The target is a Barstar (barnase inhibitor) domain-containing protein from Erysipelotrichaceae.

Target sequence, possibly a single domain of the protein: MKRMIELDPEKIRDKTSMSEYMTQTFFPDQRITNLDALRDSLSELEDDTAIVLTPAAVHAICQNPYAYKVLMVLGKSAEENPHLRIQFRNE

Starting minibinder sequence: SPFLFSNMTIDEKLSIAEVFLEVLEENRSKLTPEELKKYDEIAANLEIVLEQKKKGKMDEEYASELAEEVAILFFKVLDSMYKDEDWN

A model of the two together, with the target as the first chain:
């Protein structure tokens, strides 16, 4: 596993936050401006990456409609790209 | 198919299923009568599984299937709740 990134619900609470976070964290040479762009970029990810979720993060994400959709994109991308996985950390 | 359950231990599956049930309870008024009946059933069954886990008697295959049923209901409800939001 090349890197583990704990997903902070505040970083994906809306489109602007998601765009800045995903660009800065994963794709600094791209501009990730929407969920379609995010999914395309995640499909091309070659560095092994685990996105880590805690119970509190899941709870917060699932109460925010935009963050929920970001999580769905991450999950479907993880199913389609073997270099990406979602990992739960029970804390 | 719940994508989150890939590579999870049974303890992790049960913990996330508990979070999912908590969110469903907070949104109880938004469930259809059929969904509410299913919710009450799987919540009661999860409570039994968790009690059996405390006693070291948990059937792991059943517990895993139950956690998946929780996830299926959870995503169905939330997808419906949020379907009219503009995400792009």
């Amino acid at each position: 596993m090349k890197r583990m990134i704990e997903l902070d619900p505040e970083k994906i609470r809306d489109k602007t936050s998601m765009s800045e976070y995903m660009t800065q964290t994963f794709f600094p040479d791209q501009r990730i401006t929407n969920l379609d762009a995010l999914r395309d970029s995640l499909s091309e990810l070659e560095d092994d990456t685990a996105i880590v979720l805690t119970p509190a993060a899941v709870h917060a994400i699932c109460q925010n409609p935009y963050a929920y959709k970001v999580l769905m994109v991450l999950g479907k991308s993880a199913e389609e790209n073997p270099h990406l996985r979602i990992q739960f950390r029970n804390e | 198919s719940p994508f989150l359950f890939s590579n999870m231990t049974i303890d992790e599956k049960l913990s996330i299923a508990e979070v999912f049930l908590e969110v469903l309870e907070e949104n109880r008024s938004k469930l259809t009568p059929e969904e509410l009946k299913k919710y009450d059933e799987i919540a009661a069954n999860l409570e039994i599984v968790l009690e059996q886990k405390k006693k070291g008697k948990m059937d792991e295959e059943y517990a895993s299937e139950l956690a998946e049923e929780v996830a299926i209901l959870f995503f169905k409800v939330l997808d419906s709740m949020y379907k009219d939001e503009d995400w792009n």

All structures and binding outcomes described here were predicted by computer, and none was measured.

The first candidate was Tyr82Asp, in the binder's third helix. Tyr82 had hydrogen-bonded to the backbone of the target's Cys62 and rested against its Pro65 and Tyr68. The swap came out far behind the starting design in the prediction and was dropped. Asp82 only grazed the target's Lys69, and the binder's Trp87 lost contact with the target's Tyr66. Aspartate was probably too short to reach the backbone and too polar to replace a ring lying on proline and tyrosine.

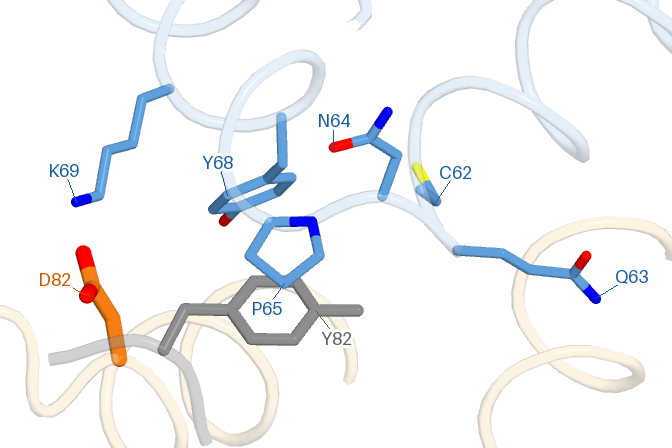
Tyr82Asp near the target's Cys62, Pro65, Tyr68 and Lys69, with the old side chain in gray, the new one in orange and target residues in blue. Only one of the repeated predictions is pictured each time, with dashes for its possible hydrogen bonds; a bond that most other predictions lack is treated as absent in the text.

Asp11His changed a residue of the binder's first helix that had only brushed the target's Asn90. Predicted binding stayed about level, so the starting sequence remained the working design. His11 was just as loosely engaged with Asn90. Elsewhere, the backbone of binder Tyr82 gained a hydrogen bond to target Lys69, and binder Asn88 met target Asn34. Position 11 seemed too peripheral for its charge to matter much.

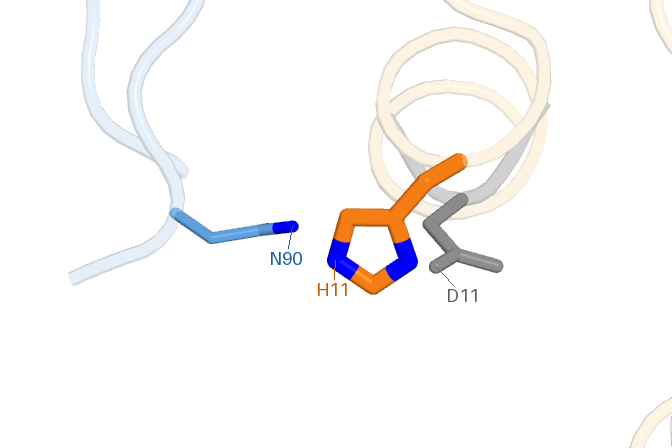
Asp11His shown with the target's Asn90.

Next came Leu78Met, at a position in the binder's third helix that sat against the target's Cys62 and Tyr68. The prediction showed little difference, and leucine was retained. Met78 touched the same residues, although binder Ile16 lost contact with target Val58. A flexible nonpolar side chain of similar size could apparently cover this patch as well as leucine did.

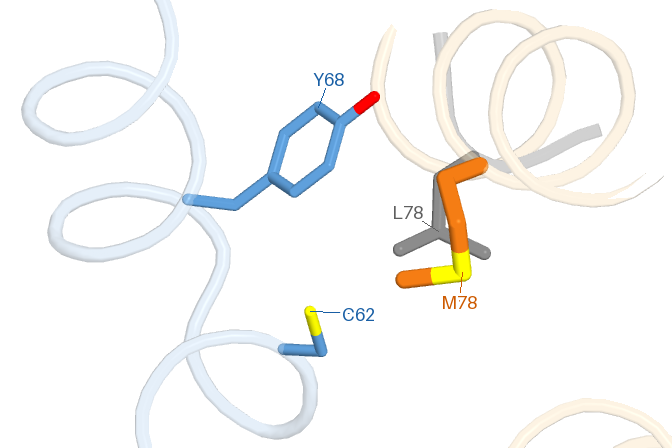
Leu78Met beside Cys62 and Tyr68 of the target.

In the loop at the binder's C-terminus, Trp87 lay across the target's Pro65, Tyr66 and Lys69. Trp87Tyr came out roughly even with the working design in the prediction and was not adopted. Tyr87 kept those contacts, and the neighboring binder residue Asn88 picked up target Asn34. The smaller aromatic ring appeared to be enough for this surface.

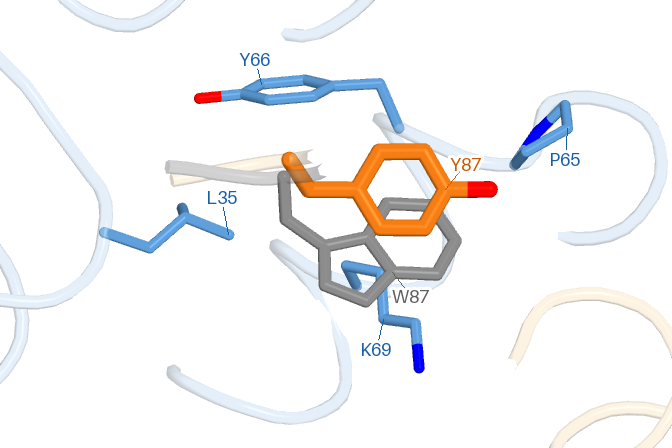
Trp87Tyr with the target's Leu35, Pro65, Tyr66 and Lys69.

Phe75Met replaced a ring in the binder's third helix that leaned on the target's Tyr68 and Met72. It was predicted neither to improve nor to impair binding appreciably, and Phe75 stayed. Methionine still reached Met72 but no longer met Tyr68. That loss may have been affordable because the binder's Leu78, Asp79 and Tyr82 also engaged Tyr68.

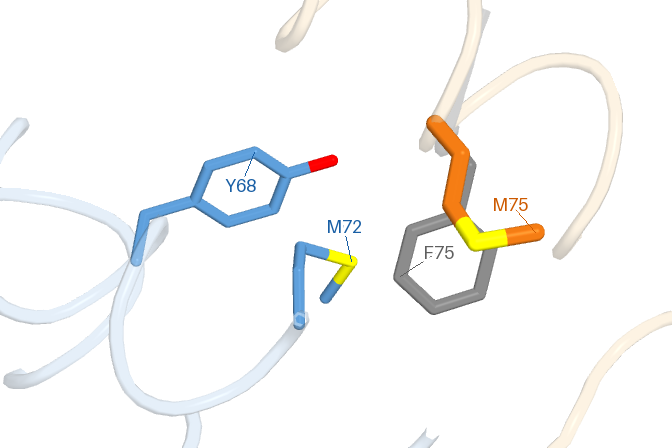
Phe75Met next to the target's Tyr68 and Met72.

Asp11Asn returned to the binder aspartate that skimmed the target's Asn90. The computed outcome was essentially unchanged, and the swap was set aside. Asn11 made the same marginal contact, while binder Trp87 slipped off target Tyr66. Together with the histidine candidate, this suggested that the negative charge at position 11 contributed little.

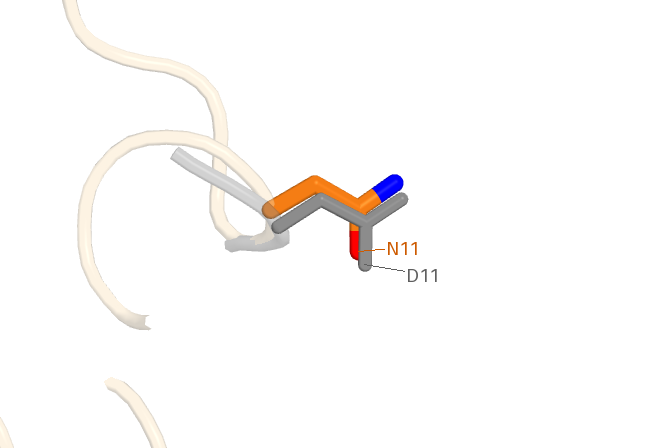
Asp11Asn, with no target residue near enough to be drawn.

Leu78Gln placed an amide where the binder's leucine had covered the target's Cys62 and Tyr68. This candidate was predicted to impair binding and went no further. Gln78 stayed against Tyr68 and hydrogen-bonded to the backbone of Cys62, and binder Asn88 gained contact with target Asn34. Since the similarly shaped methionine had been tolerated, polarity was the likely problem. The new hydrogen bond may not have repaid the cost of taking an amide out of water and giving up the nonpolar contact with Cys62.

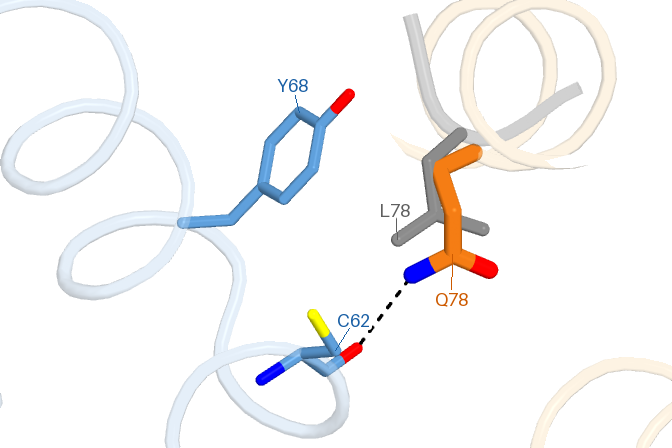
Leu78Gln and the target residues Cys62 and Tyr68.

Ser6Gly removed a small side chain from the binder's N-terminal loop, where the serine had been in faint contact with the target's Ile86. The prediction hardly moved, and serine was kept. Gly6 had no lasting contact with the target. In this arrangement of the loop, there was presumably little to lose.

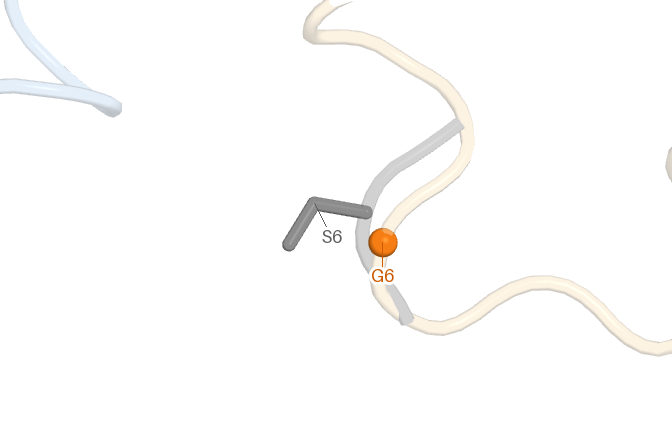
Ser6Gly, where no target residue lies close enough to appear.

Glu12Arg reversed a charge in the binder's first helix, at a residue that rested on the target's Phe88. It came out behind in the prediction and was discarded. Arg12 still touched Phe88, but binder Ser15 no longer did. The binder's Phe3 and Leu4 also came away from the target's Glu79 and Ile86, respectively, while binder Glu85 gained contact with target Lys69. The longer, positive side chain may have unsettled the packing along the target's C-terminal strand. Repulsion from the target's nearby Arg89 was another possible cause.

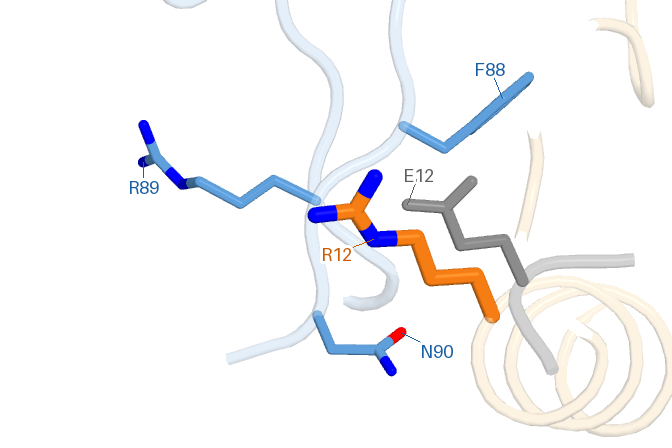
Glu12Arg alongside the target's Phe88, Arg89 and Asn90.

One turn further along the same helix, the binder's Ile16 sat against the target's Val58 and Phe88. Ile16Leu was predicted to improve binding, and it became the working design. Leu16 had the same partners, so the contacts alone did not explain the gain. Leucine branches farther from the backbone and generally suits a helix better than isoleucine, which may have steadied the helix or given a closer fit to this nonpolar patch.

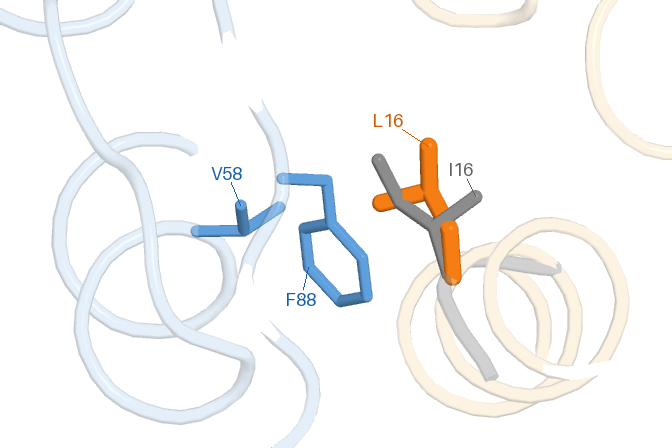
Ile16Leu with Val58 and Phe88 of the target.

Phe74Glu, made on top of Ile16Leu, put an acid in the binder's third helix where a ring had contacted the target's Cys62. The candidate came out ahead in the prediction, and the working design now carried Ile16Leu/Phe74Glu. Glu74 itself scarcely reached Cys62, and the new contacts were in the binder's N-terminal loop. There Leu4 met target Met72 and Phe5 settled on target Leu53 and Ile86, while Phe3 left Ile86. At the binder's other end, Trp87 came off target Pro65 and Tyr66. Removing the bulky ring may have let the binder seat itself differently, which would make the benefit indirect.

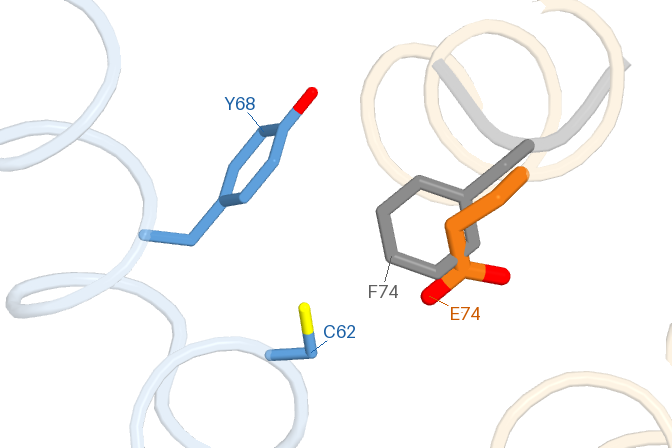
Phe74Glu near the target's Cys62 and Tyr68.

Glu74Asn then exchanged that binder glutamate, which only brushed the target's Cys62, for a shorter, neutral residue. The two came out about even in the prediction, and Glu74 remained. Asn74 was equally marginal against Cys62. The earlier gain therefore seemed to owe more to removing phenylalanine than to adding a negative charge.

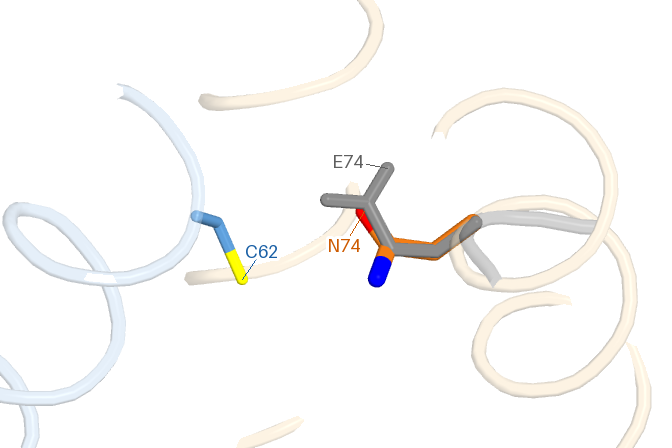
Glu74Asn shown with the target's Cys62.

Phe5Tyr added a hydroxyl to a ring in the binder's N-terminal loop, which in the working design nestled against the target's Leu53, Ile86, Gln87 and Phe88. Predicted binding was much the same, and phenylalanine was retained. The loop nevertheless rearranged, leaving Tyr5 without a persistent target contact. Binder Ser6 lost its hydrogen bonds to the backbone of target Ile86, and binder Leu4 left target Met72. Instead, binder Pro2 lay on target Leu71 and Met72, and binder Phe3 reached target Leu53. The hydroxyl may have been a poor fit for this largely nonpolar site, with other loop residues making up the difference.

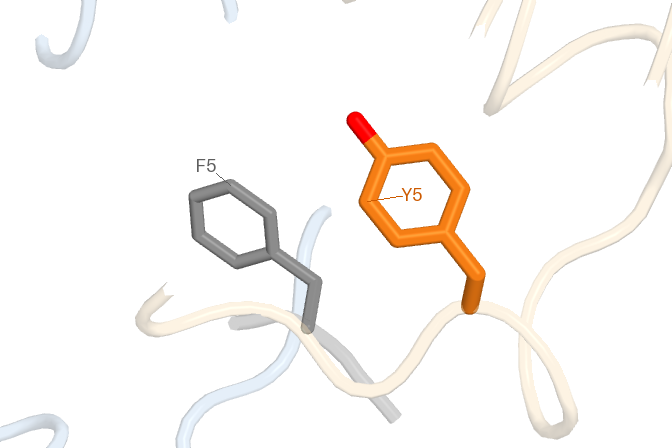
Phe5Tyr, with the old binder laid onto the new pose and no target residue close enough to be drawn.

Asp40Glu lengthened an acidic side chain in the binder's second helix that had no regular contact with the target. It made no clear difference to the prediction and was not carried forward. Glu40 also stayed clear of the target, as might be expected of a conservative swap away from the interface.

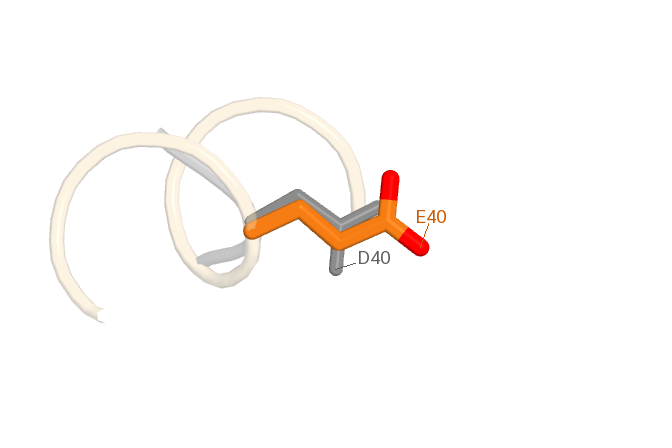
Asp40Glu, with no target residue within drawing range.

The binder's Glu85, in the C-terminal loop, rested on the target's Pro65. With Glu85His, the predicted outcome was on a par with the working design, which stayed as it was. His85 kept the Pro65 contact, although binder Trp87 lost touch with target Leu35. Covering the proline apparently did not call for an acid.

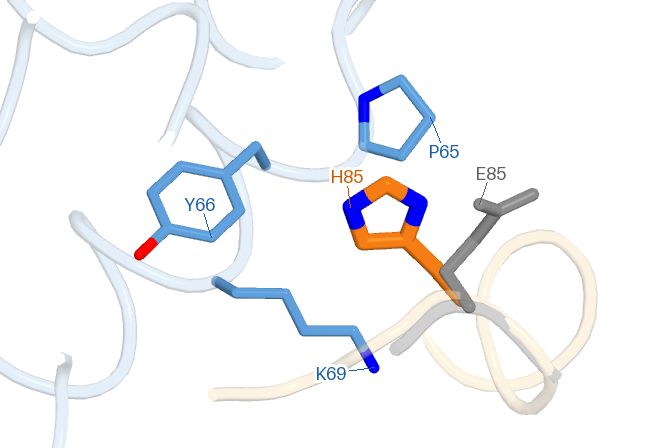
Glu85His by the target's Pro65, Tyr66 and Lys69.

Glu22Asp shortened a side chain in the binder's first helix that, in the working design, only grazed the target's His59. This left predicted binding about where it was, and glutamate stayed. Asp22 touched His59 just as lightly, and binder Leu4 gained contact with target Gly75. Side-chain length probably mattered little because the binder's Val19, Val23 and Glu26 made the firmer contacts with His59.

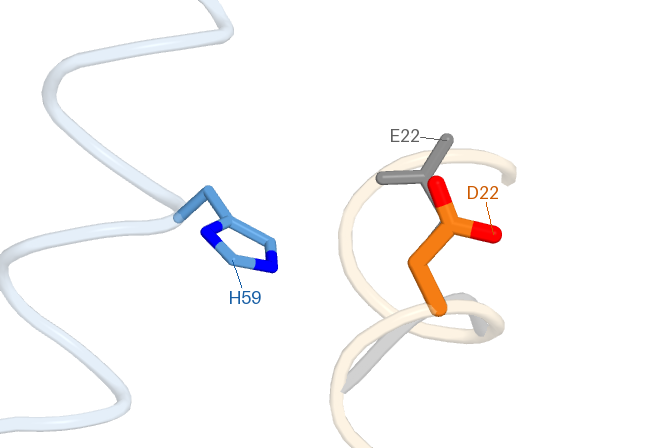
Glu22Asp next to the target's His59.

Tyr82Met revisited the tyrosine in the binder's third helix. In the working design, it hydrogen-bonded to the backbone of the target's Cys62, lay against Asn64, Pro65 and Tyr68, and used its own backbone to bond to target Lys69. The swap was predicted to impair binding severely and was rejected. Met82 kept Pro65 and Tyr68 but lost Asn64 and the hydrogen bonds. Binder Phe5 also came away from target Leu53, Ile86 and Phe88, while binder Phe3 gained target Met72 and Gly75 and binder Trp87 regained target Tyr66. With aspartate and methionine both far behind, the position seemed to need tyrosine's combination of a broad ring and a far-reaching hydroxyl, though neither swap separated those features.

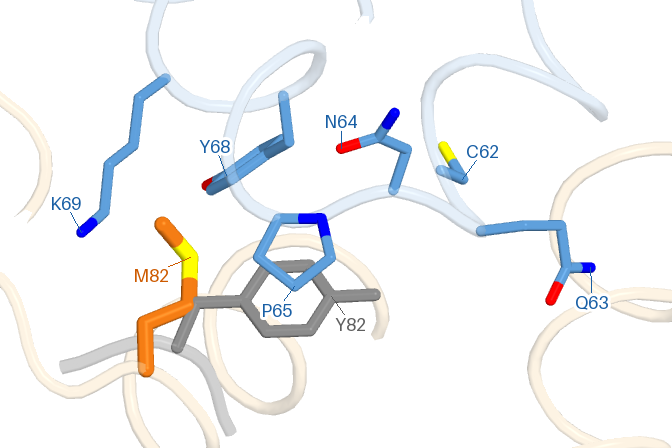
Tyr82Met among the target's Cys62, Asn64, Pro65, Tyr68 and Lys69.

The best design overall was Ile16Leu/Phe74Glu, which came out ahead of the starting design in the prediction and had a confidently modelled interface.

Final minibinder sequence: SPFLFSNMTIDEKLSLAEVFLEVLEENRSKLTPEELKKYDEIAANLEIVLEQKKKGKMDEEYASELAEEVAILEFKVLDSMYKDEDWN

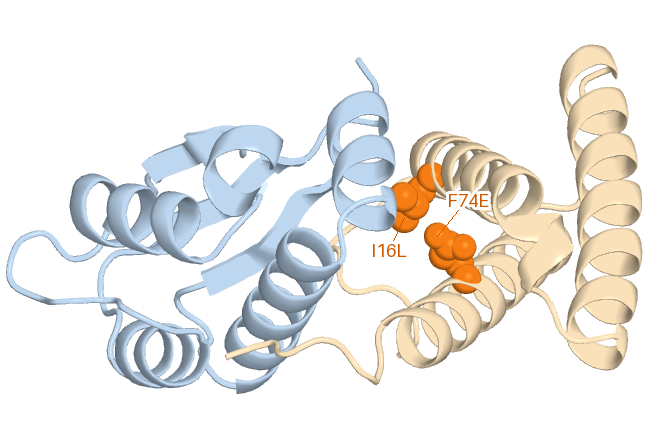
The whole final complex, with the target in pale blue, the binder in pale orange and the Ile16Leu/Phe74Glu side chains as orange spheres.

Against this target, the predictions favored above all a tyrosine at binder position 82, lying on the target's Pro65 and Tyr68 and hydrogen-bonding to its Cys62 backbone. Beside it, binder position 78 called for a nonpolar side chain, leucine or methionine, over target Cys62 and Tyr68. On the binder's first helix, leucine was preferred to isoleucine at position 16, facing target Val58 and Phe88, and glutamate to arginine at position 12. At binder position 74, glutamate did better than phenylalanine, and asparagine did about as well as glutamate.

The modelled interface also drew on binder residues that were never varied. Val19, Phe20 and Val23 covered the target helix from Pro55 to Cys62. Glu26 hydrogen-bonded to target His59 and Gln63, Asp79 to target Tyr68, Ser15 to target Asn90, and Asn88 to target Lys15, Leu35 and Asp36. Binder positions 5, 6, 11, 22, 40, 75, 85 and 87 tolerated the swaps tried, and the terminal loops often traded contacts with little predicted effect. The choices the predictions argued against were replacing the binder's Tyr82, putting a polar amide at 78, placing arginine at 12 and keeping the bulky phenylalanine at 74.